The starting design is a 92-residue minibinder that sits against an AraC-type arabinose-binding/dimerisation domain-containing protein from Loigolactobacillus. All structures and binding effects here come from computation rather than measurement.

Target: MKILLANDRLDTQAEPLLKEKKQVITHLHLAGQTVIPMQKSAMTVTVVPVHGRVVFATANDKTEIYPGKVVVMLPNEAHRLEALEDSDVIMIHYKLAE

Starting design: SEDELIDKLAEEVLENYFGKNFSEIKNAKEAFIAAINILINVVDLYGDKYSKKFVEKLAIKIAKIVIKEAGDRVDAEELLKKLKKFIKFLLQ

Structure prediction before any mutation:
């Protein structure tokens, strides 16, 4: 069992939580109005908001996410994030087992 | 050469996974987050194909390109130091 704690006083905009062969977990702290530009991932990406409110956009869809509302992106789905307020998200990049 | 391959792969990764969205980066915080997302992909794409030393050189090349494109919006020396620390985390 591995326990990962996100730093609630993060003074950087991203902190590594876990690196495994098929999984990377990071915590992002996004000050309000922070934009992460449209980009893709070769891995599956799950975004778990733990504080605040973030606009999550793909090429065709746009939604707000907040604690309790999780998005999952398939490989090569382009995505953009914009924090509406000070926000914290857990980003999980992973490959599914076959 | 190795340097020529690194330049080619860096260009391909940025073109395929980030495109031309550098103008949206407003400051060092946004540059750092954009860069780490790209670097996670680099390790996934090439970590099993090339040596750790090669992948590290490729990752540093990509980090330097992101910093160059951000220009005076970032402190290049400070941001590179932070990105190198993250690269070491990814390659452990």
């Amino acid at each position: 069992m591995k326990i990962l704690l996100a730093n609630d006083r993060l003074d950087t905009q991203a902190e590594p939580l876990l690196k495994e062969k098929k999984q990377v977990i990071t915590h992002l702290h996004l000050a309000g109005q922070t934009v992460i530009p449209m980009q893709k991932s070769a891995m599956t990406v799950t975004v778990v908001p733990v504080h605040g409110r973030v606009v999550f956009a793909t090429a065709n869809d746009k939604t707000e996410i907040y604690p309790g509302k999780v998005v999952v992106m398939l490989p090569n789905e382009a995505h953009r994030l914009e924090a509406l307020e000070d926000s914290d998200v857990i980003m999980i990049h992973y490959k599914l087992a076959e | 050469s190795e340097d020529e391959l690194i330049d080619k792969l860096a260009e391909e990764v940025l073109e395929n996974y980030f495109g031309k969205n550098f103008s949206e980066i407003k400051n060092a915080k946004e540059a750092f987050i954009a860069a780490i997302n790209i670097l996670i992909n680099v390790v996934d794409l090439y970590g099993d194909k090339y040596s750790k030393k090669f992948v590290e050189k490729l990752a540093i090349k990509i980090a330097k390109i992101v910093i160059k494109e951000a220009g005076d919006r970032v402190d290049a020396e400070e941001l590179l130091k932070k990105l190198k620390k993250f690269i070491k985390f990814l390659l452990q």

The binder's helix 1 and the following loop lie along target residues 33 to 42. Helix 2 crosses the target's strands, and helix 4 rests near target P16 and V24. Every replacement is in the binder, and each variant is compared with the running best, initially the starting design.

## Variant 1

What happens with F to H at position 18 and L to Q at position 90?

Prediction: The pair is predicted to impair binding. In helix 1, H18 keeps target Q39 but loses P37. In helix 4, Q90 leaves target V24 for K19. Both polar replacements give up nonpolar packing, so either could be responsible.

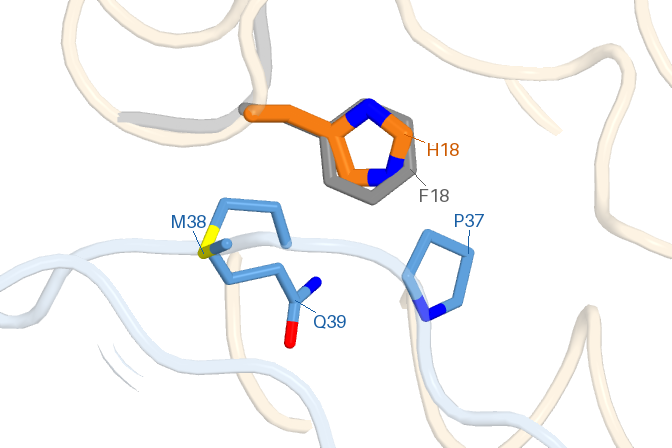
F to H at position 18 near target P37 and Q39, with the old side chain gray, the new one orange and target residues blue. Throughout, dashed lines are the polar contacts of just the one model drawn; the description keeps to bonds found in a majority of the models.

## Variant 2

What does F to D at position 89 do?

Prediction: This variant is predicted to impair binding. The helix 4 ring lay against target P16, L18 and K19, whereas D89 only grazes K19. A short, charged side chain probably cannot cover this largely nonpolar patch.

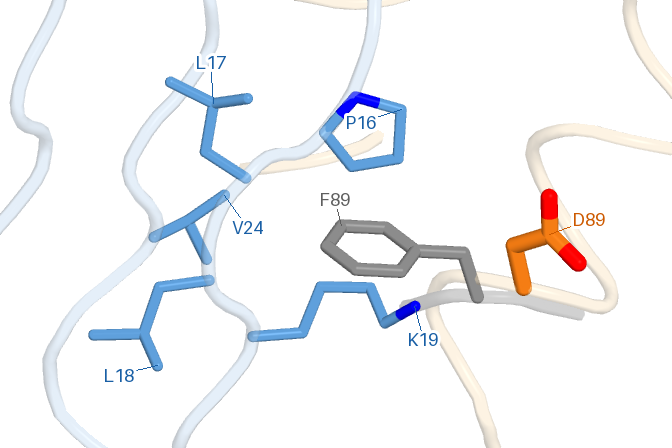
F to D at position 89, with target P16, L18 and K19.

## Variant 3

How does N to R at position 41 fare?

Prediction: It is predicted to impair binding severely. In helix 2, N41 hydrogen-bonded to target S41 and the backbone of target K40 and A42. With arginine, the binder cannot be placed reliably, perhaps because the long side chain lacks room.

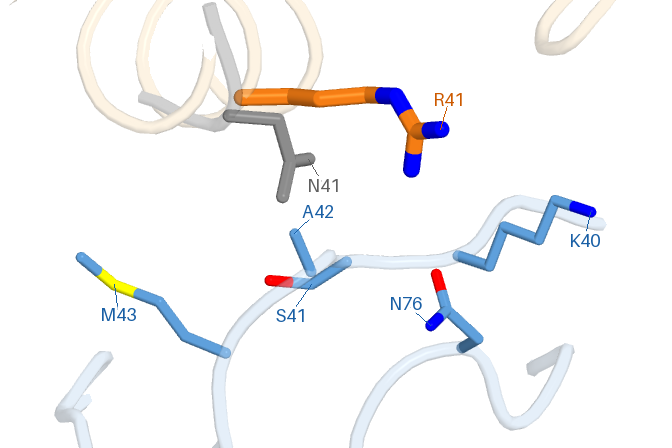
N to R at position 41, with target K40, S41 and A42.

## Variant 4

What follows from V to E at position 43 and F to E at position 89?

Prediction: Together they are predicted to impair binding. Position 43, in helix 2, only brushes target K19 either way. E89 retains target P16 but loses L18 and K19, again suggesting a cost for removing the ring.

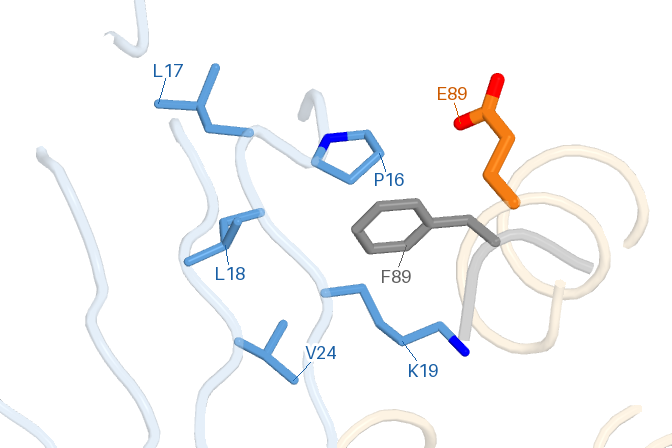
F to E at position 89, with target P16, L18 and K19.

## Variant 5

What about N to W at position 37?

Prediction: Tryptophan is predicted to impair binding. N37, in helix 2, hardly met the target. W37 packs against target I36, M73, M91 and their neighbours, and hydrogen-bonds to target H79. However, binder I33 loses target L28, and binder F86 loses target P16 and T26. The added bulk may displace existing packing.

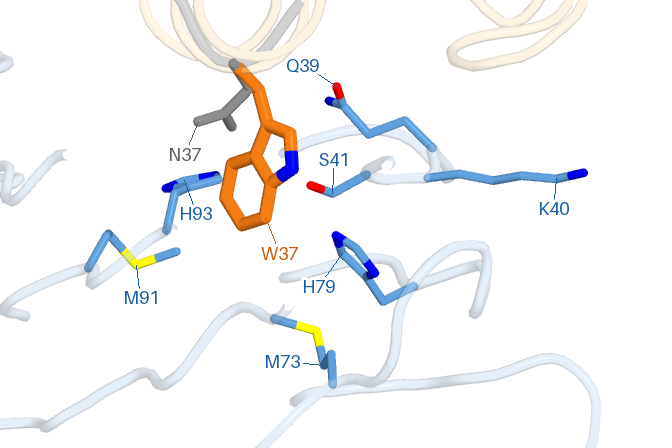
N to W at position 37, with target M73, H79 and M91.

## Variant 6

What comes of E to D at position 24 and F to L at position 89?

Prediction: The combination is predicted to impair binding. In the loop, the shorter D24 still touches target P37 but loses the salt bridge to R80. L89, though nonpolar, keeps only target P16. Lost reach at either position could matter.

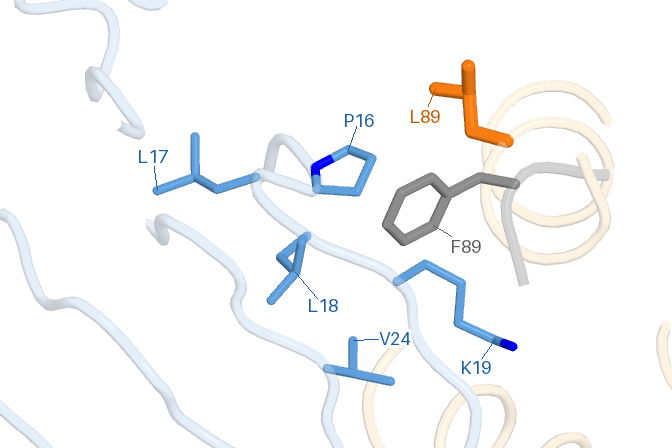
F to L at position 89, with target P16, L18 and K19.

## Variant 7

How do Y to H at position 17 and L to I at position 45 fare?

Prediction: They are predicted to impair binding. In helix 1, H17 keeps the backbone hydrogen bond to target K40 and adds bonds to Q39 and K40, but loses the tyrosine's packing on target K40 through A42. In helix 2, I45 largely withdraws from target A42. The new bonds apparently fail to offset the lost packing.

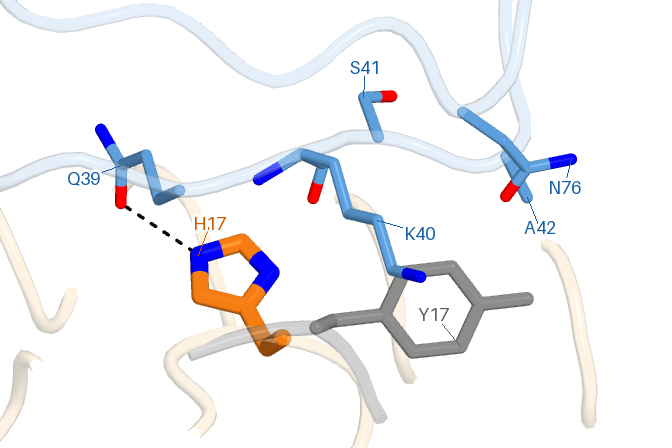
Y to H at position 17, with target Q39, K40 and A42.

## Variant 8

What happens with Y to L at position 17 and N to S at position 41?

Prediction: The pair is predicted to improve binding and becomes the running best. Binder L17 keeps its backbone bond and packing with target K40. The new serine hydrogen-bonds to target S41 and the A42 backbone, and packs against A42. Smaller side chains may fit this target loop better, though their separate effects are unknown.

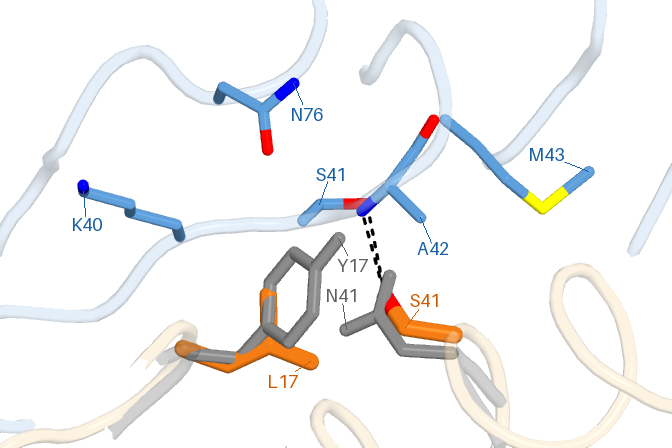
Y to L at position 17 and N to S at position 41, with target K40, S41 and A42.

## Variant 9

What do K to T at position 29 and S to Y at position 41 do?

Prediction: This variant is predicted to impair binding greatly. In helix 2, T29 adds a hydrogen bond to target Q13. Y41 still touches target A42 but loses the serine's hydrogen bonds, and binder L45 loses target A42. As with arginine, crowding is plausible.

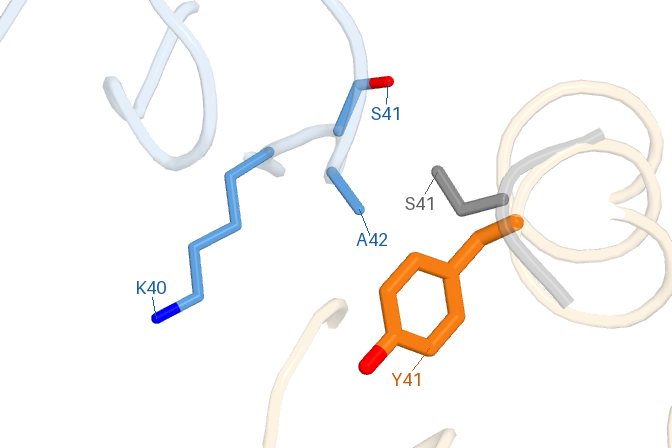
S to Y at position 41, with target S41 and A42.

## Variant 10

What about E to D at position 30 and L to H at position 90?

Prediction: These replacements are predicted to impair binding sharply. In helix 2, D30 seems too short to keep the glutamate's hydrogen bond to the target V35 backbone. H90 trades target V24 for K19, as glutamine did. Either loss may contribute.

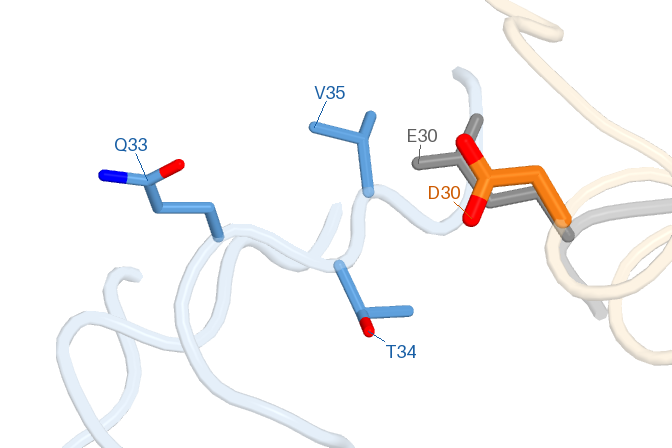
E to D at position 30, with target T34 and V35.

## Variant 11

What follows from K to E at position 29 and A to S at position 34?

Prediction: Both carry forward, as the pair is predicted to improve binding. E29 keeps the packing on target Q13 and adds hydrogen bonds to target T34 and the A31 backbone. S34, also in helix 2, remains marginal near target Q39. The new bonds may help, although later models show E29 against target T12 instead.

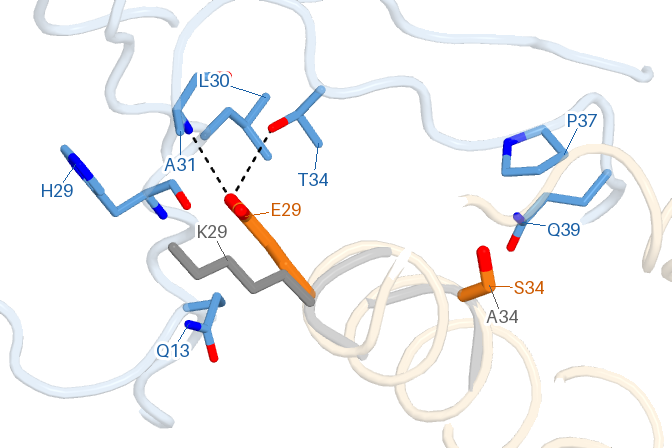
K to E at position 29 and A to S at position 34, with target Q13, A31, T34 and Q39.

## Variant 12

What does A to L at position 70 do?

Prediction: Leucine is predicted to improve binding and joins the running best. This helix 3 position has no lasting target contact before or after. Elsewhere, binder I25 gains target P37, and binder E24 regains its salt bridge to target R80. Better internal packing might steady that binder loop, but direct contacts offer no explanation.

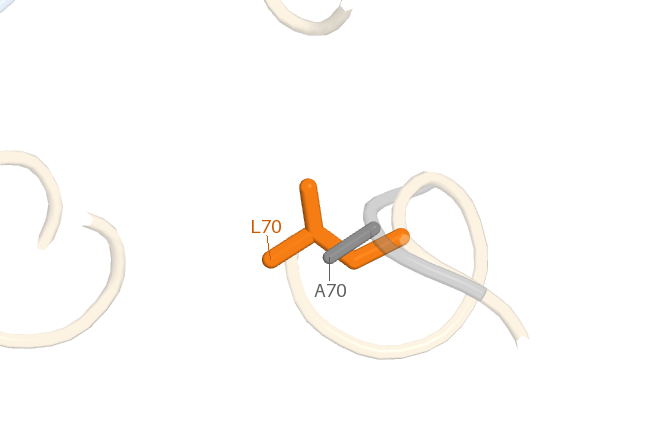
A to L at position 70, with no target residue close enough to draw.

## Variant 13

How do L to Q at position 17 and K to M at position 26 fare?

Prediction: They are predicted to impair binding. Q17 keeps target K40 and adds hydrogen bonds to the backbone of target S41 and A42. In the loop, M26 cannot supply the lysine's bond to the target Q33 backbone, and binder E30 loses target V35. These losses may outweigh the gains.

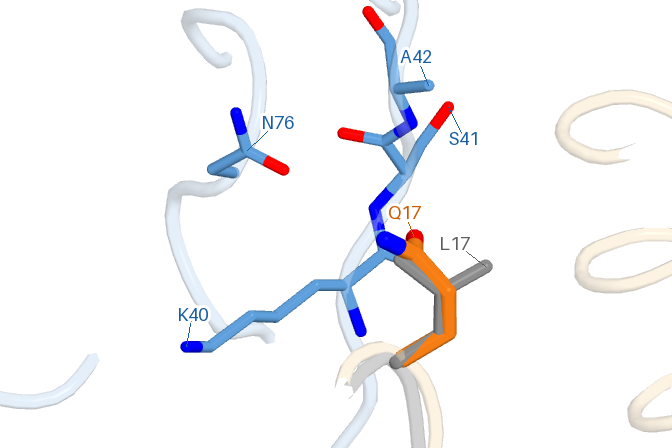
L to Q at position 17, with target K40, S41 and A42.

## Variant 14

What comes of L to R at position 17 and E to W at position 30?

Prediction: The variant is predicted to impair binding. R17 adds hydrogen bonds to target N76 and the target S41 backbone. W30 packs along target Q33 through V35 but loses the V35 backbone bond, while binder K26 loses target Q33. Packing may be a poor substitute for those bonds.

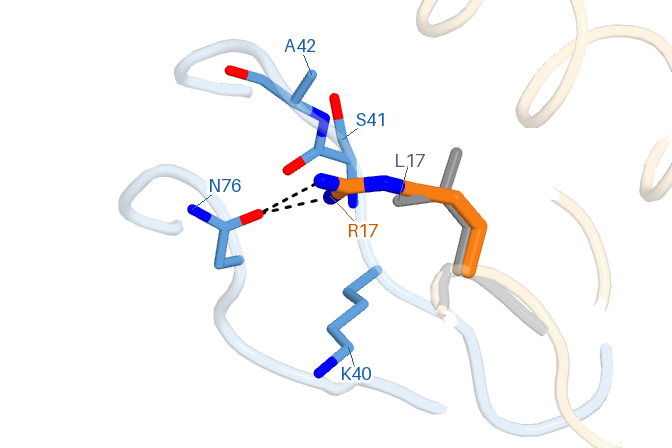
L to R at position 17, with target K40, S41 and N76.

## Variant 15

What happens with I to V at position 33 and L to Q at position 90?

Prediction: This pairing is predicted to impair binding. In helix 2, V33 keeps target Q13, L28 and I36 and adds T12 and A14. Q90 loosens from target V24, and binder F86 loses target T26. The contacts point toward helix 4, without isolating it.

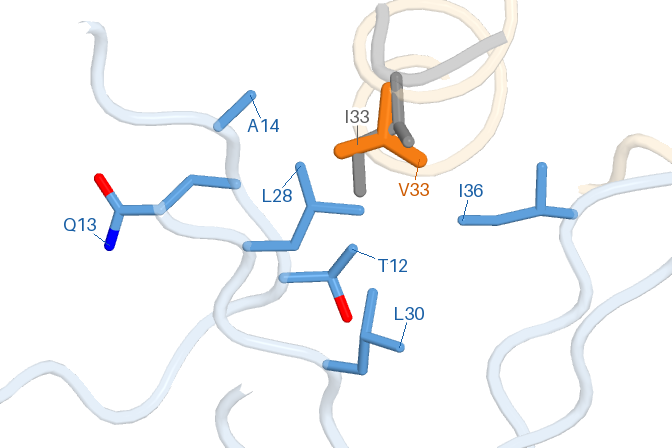
I to V at position 33, with target Q13, L28 and I36.

## Variant 16

What about I to V at position 40 and L to F at position 45?

Prediction: Together they are predicted to impair binding substantially. In helix 2, V40 still meets target V24 and H93, but F45 loses target A42. Binder S41 also loses its bond to target S41. The changed shapes may unsettle this end of the helix.

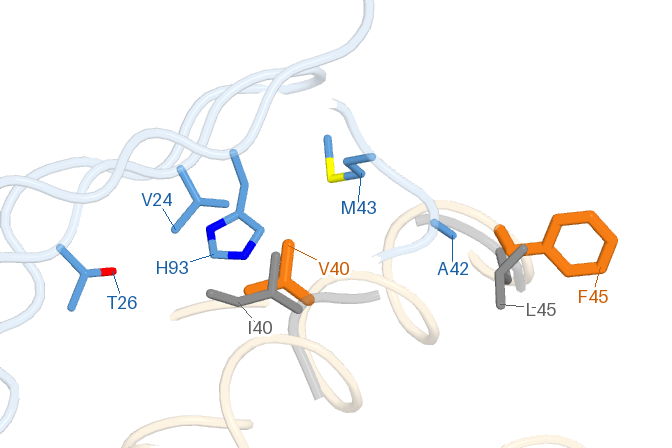
I to V at position 40 and L to F at position 45, with target V24, A42 and H93.

## Variant 17

What do E to S at position 29 and I to L at position 40 do?

Prediction: They are predicted to impair binding strongly. Position 29 shifts from target T12 to Q13, while L40 keeps target V24 and H93. Binder S41 again loses its bond to target S41, but these modest changes hardly explain so large an effect.

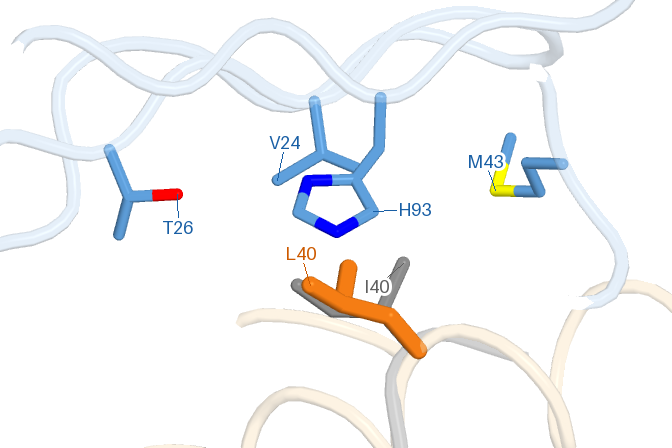
I to L at position 40, with target V24 and H93.

## Variant 18

How does I to K at position 40 fare?

Prediction: Lysine is predicted to impair binding. It keeps target V24 and H93 and hydrogen-bonds to target T26, while binder K26 and E30 lose target Q33 and T34, respectively. Its charge and flexibility may suit the site less well than isoleucine's compact, branched shape.

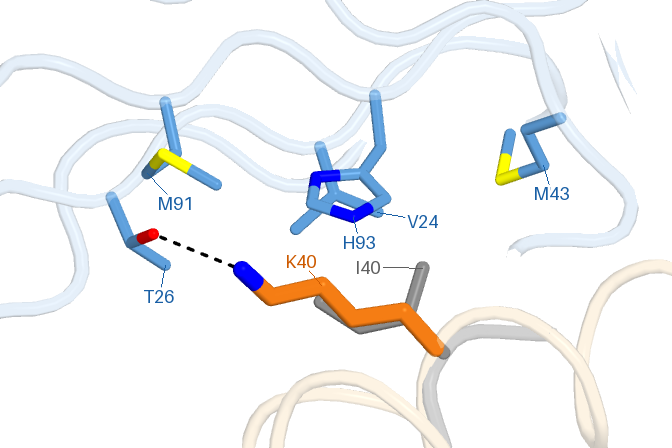
I to K at position 40, with target V24, T26 and H93.

## Variant 19

What follows from E to T at position 24 and I to W at position 40?

Prediction: The pair is predicted to impair binding markedly. T24 loses the salt bridge to target R80 and most contact with P37. W40 keeps target H93 but loses V24. Both lost charge pairing and excess bulk could contribute.

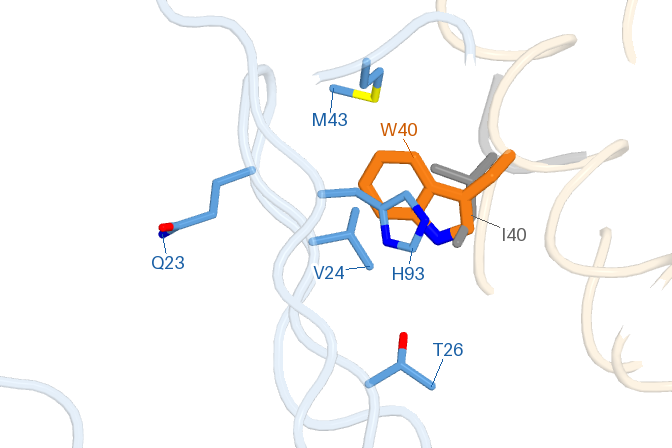
I to W at position 40, with target V24 and H93.

## The overall best

Variant 12 is the overall best, predicted to bind far better than the starting design, with a confidently modelled interface. It carries Y to L at position 17, K to E at position 29, A to S at position 34, N to S at position 41 and A to L at position 70.

Final design: SEDELIDKLAEEVLENLFGKNFSEIKNAEEAFISAINILISVVDLYGDKYSKKFVEKLAIKIAKIVIKELGDRVDAEELLKKLKKFIKFLLQ

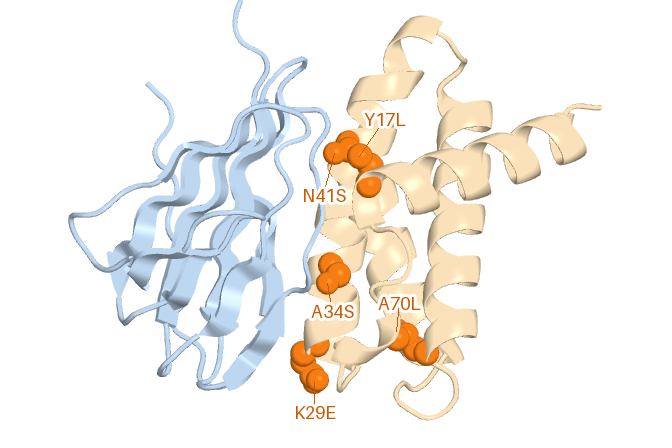
The final complex, with the target pale blue, the binder pale orange and side chains that differ from the start as orange spheres.

On the target's strands, the predictions favor nonpolar binder side chains: I33 against target L28 and I36, I40 against target V24 and H93, F86 and F89 around target P16, and L90 against target V24. Binder F18 and L45 extend this packing to target P37 and A42.

Along the target's 33 to 42 stretch, they favor a small hydrogen-bonding residue at binder position 41, leucine at 17, and side chains with enough reach for polar contacts: binder K26 and E30 to the target backbone, and binder E24 to target R80. Glutamate at binder position 29 and leucine at 70, away from the interface, also belong to the favored design.

The predictions disfavor bulk at binder positions 37 and 41, charge at 40 or 89, and polar replacements at 90. Many of these preferences rest on paired replacements and remain tentative. Added contacts alone are a poor guide, since several variants gain some, lose established ones and are predicted to bind less well.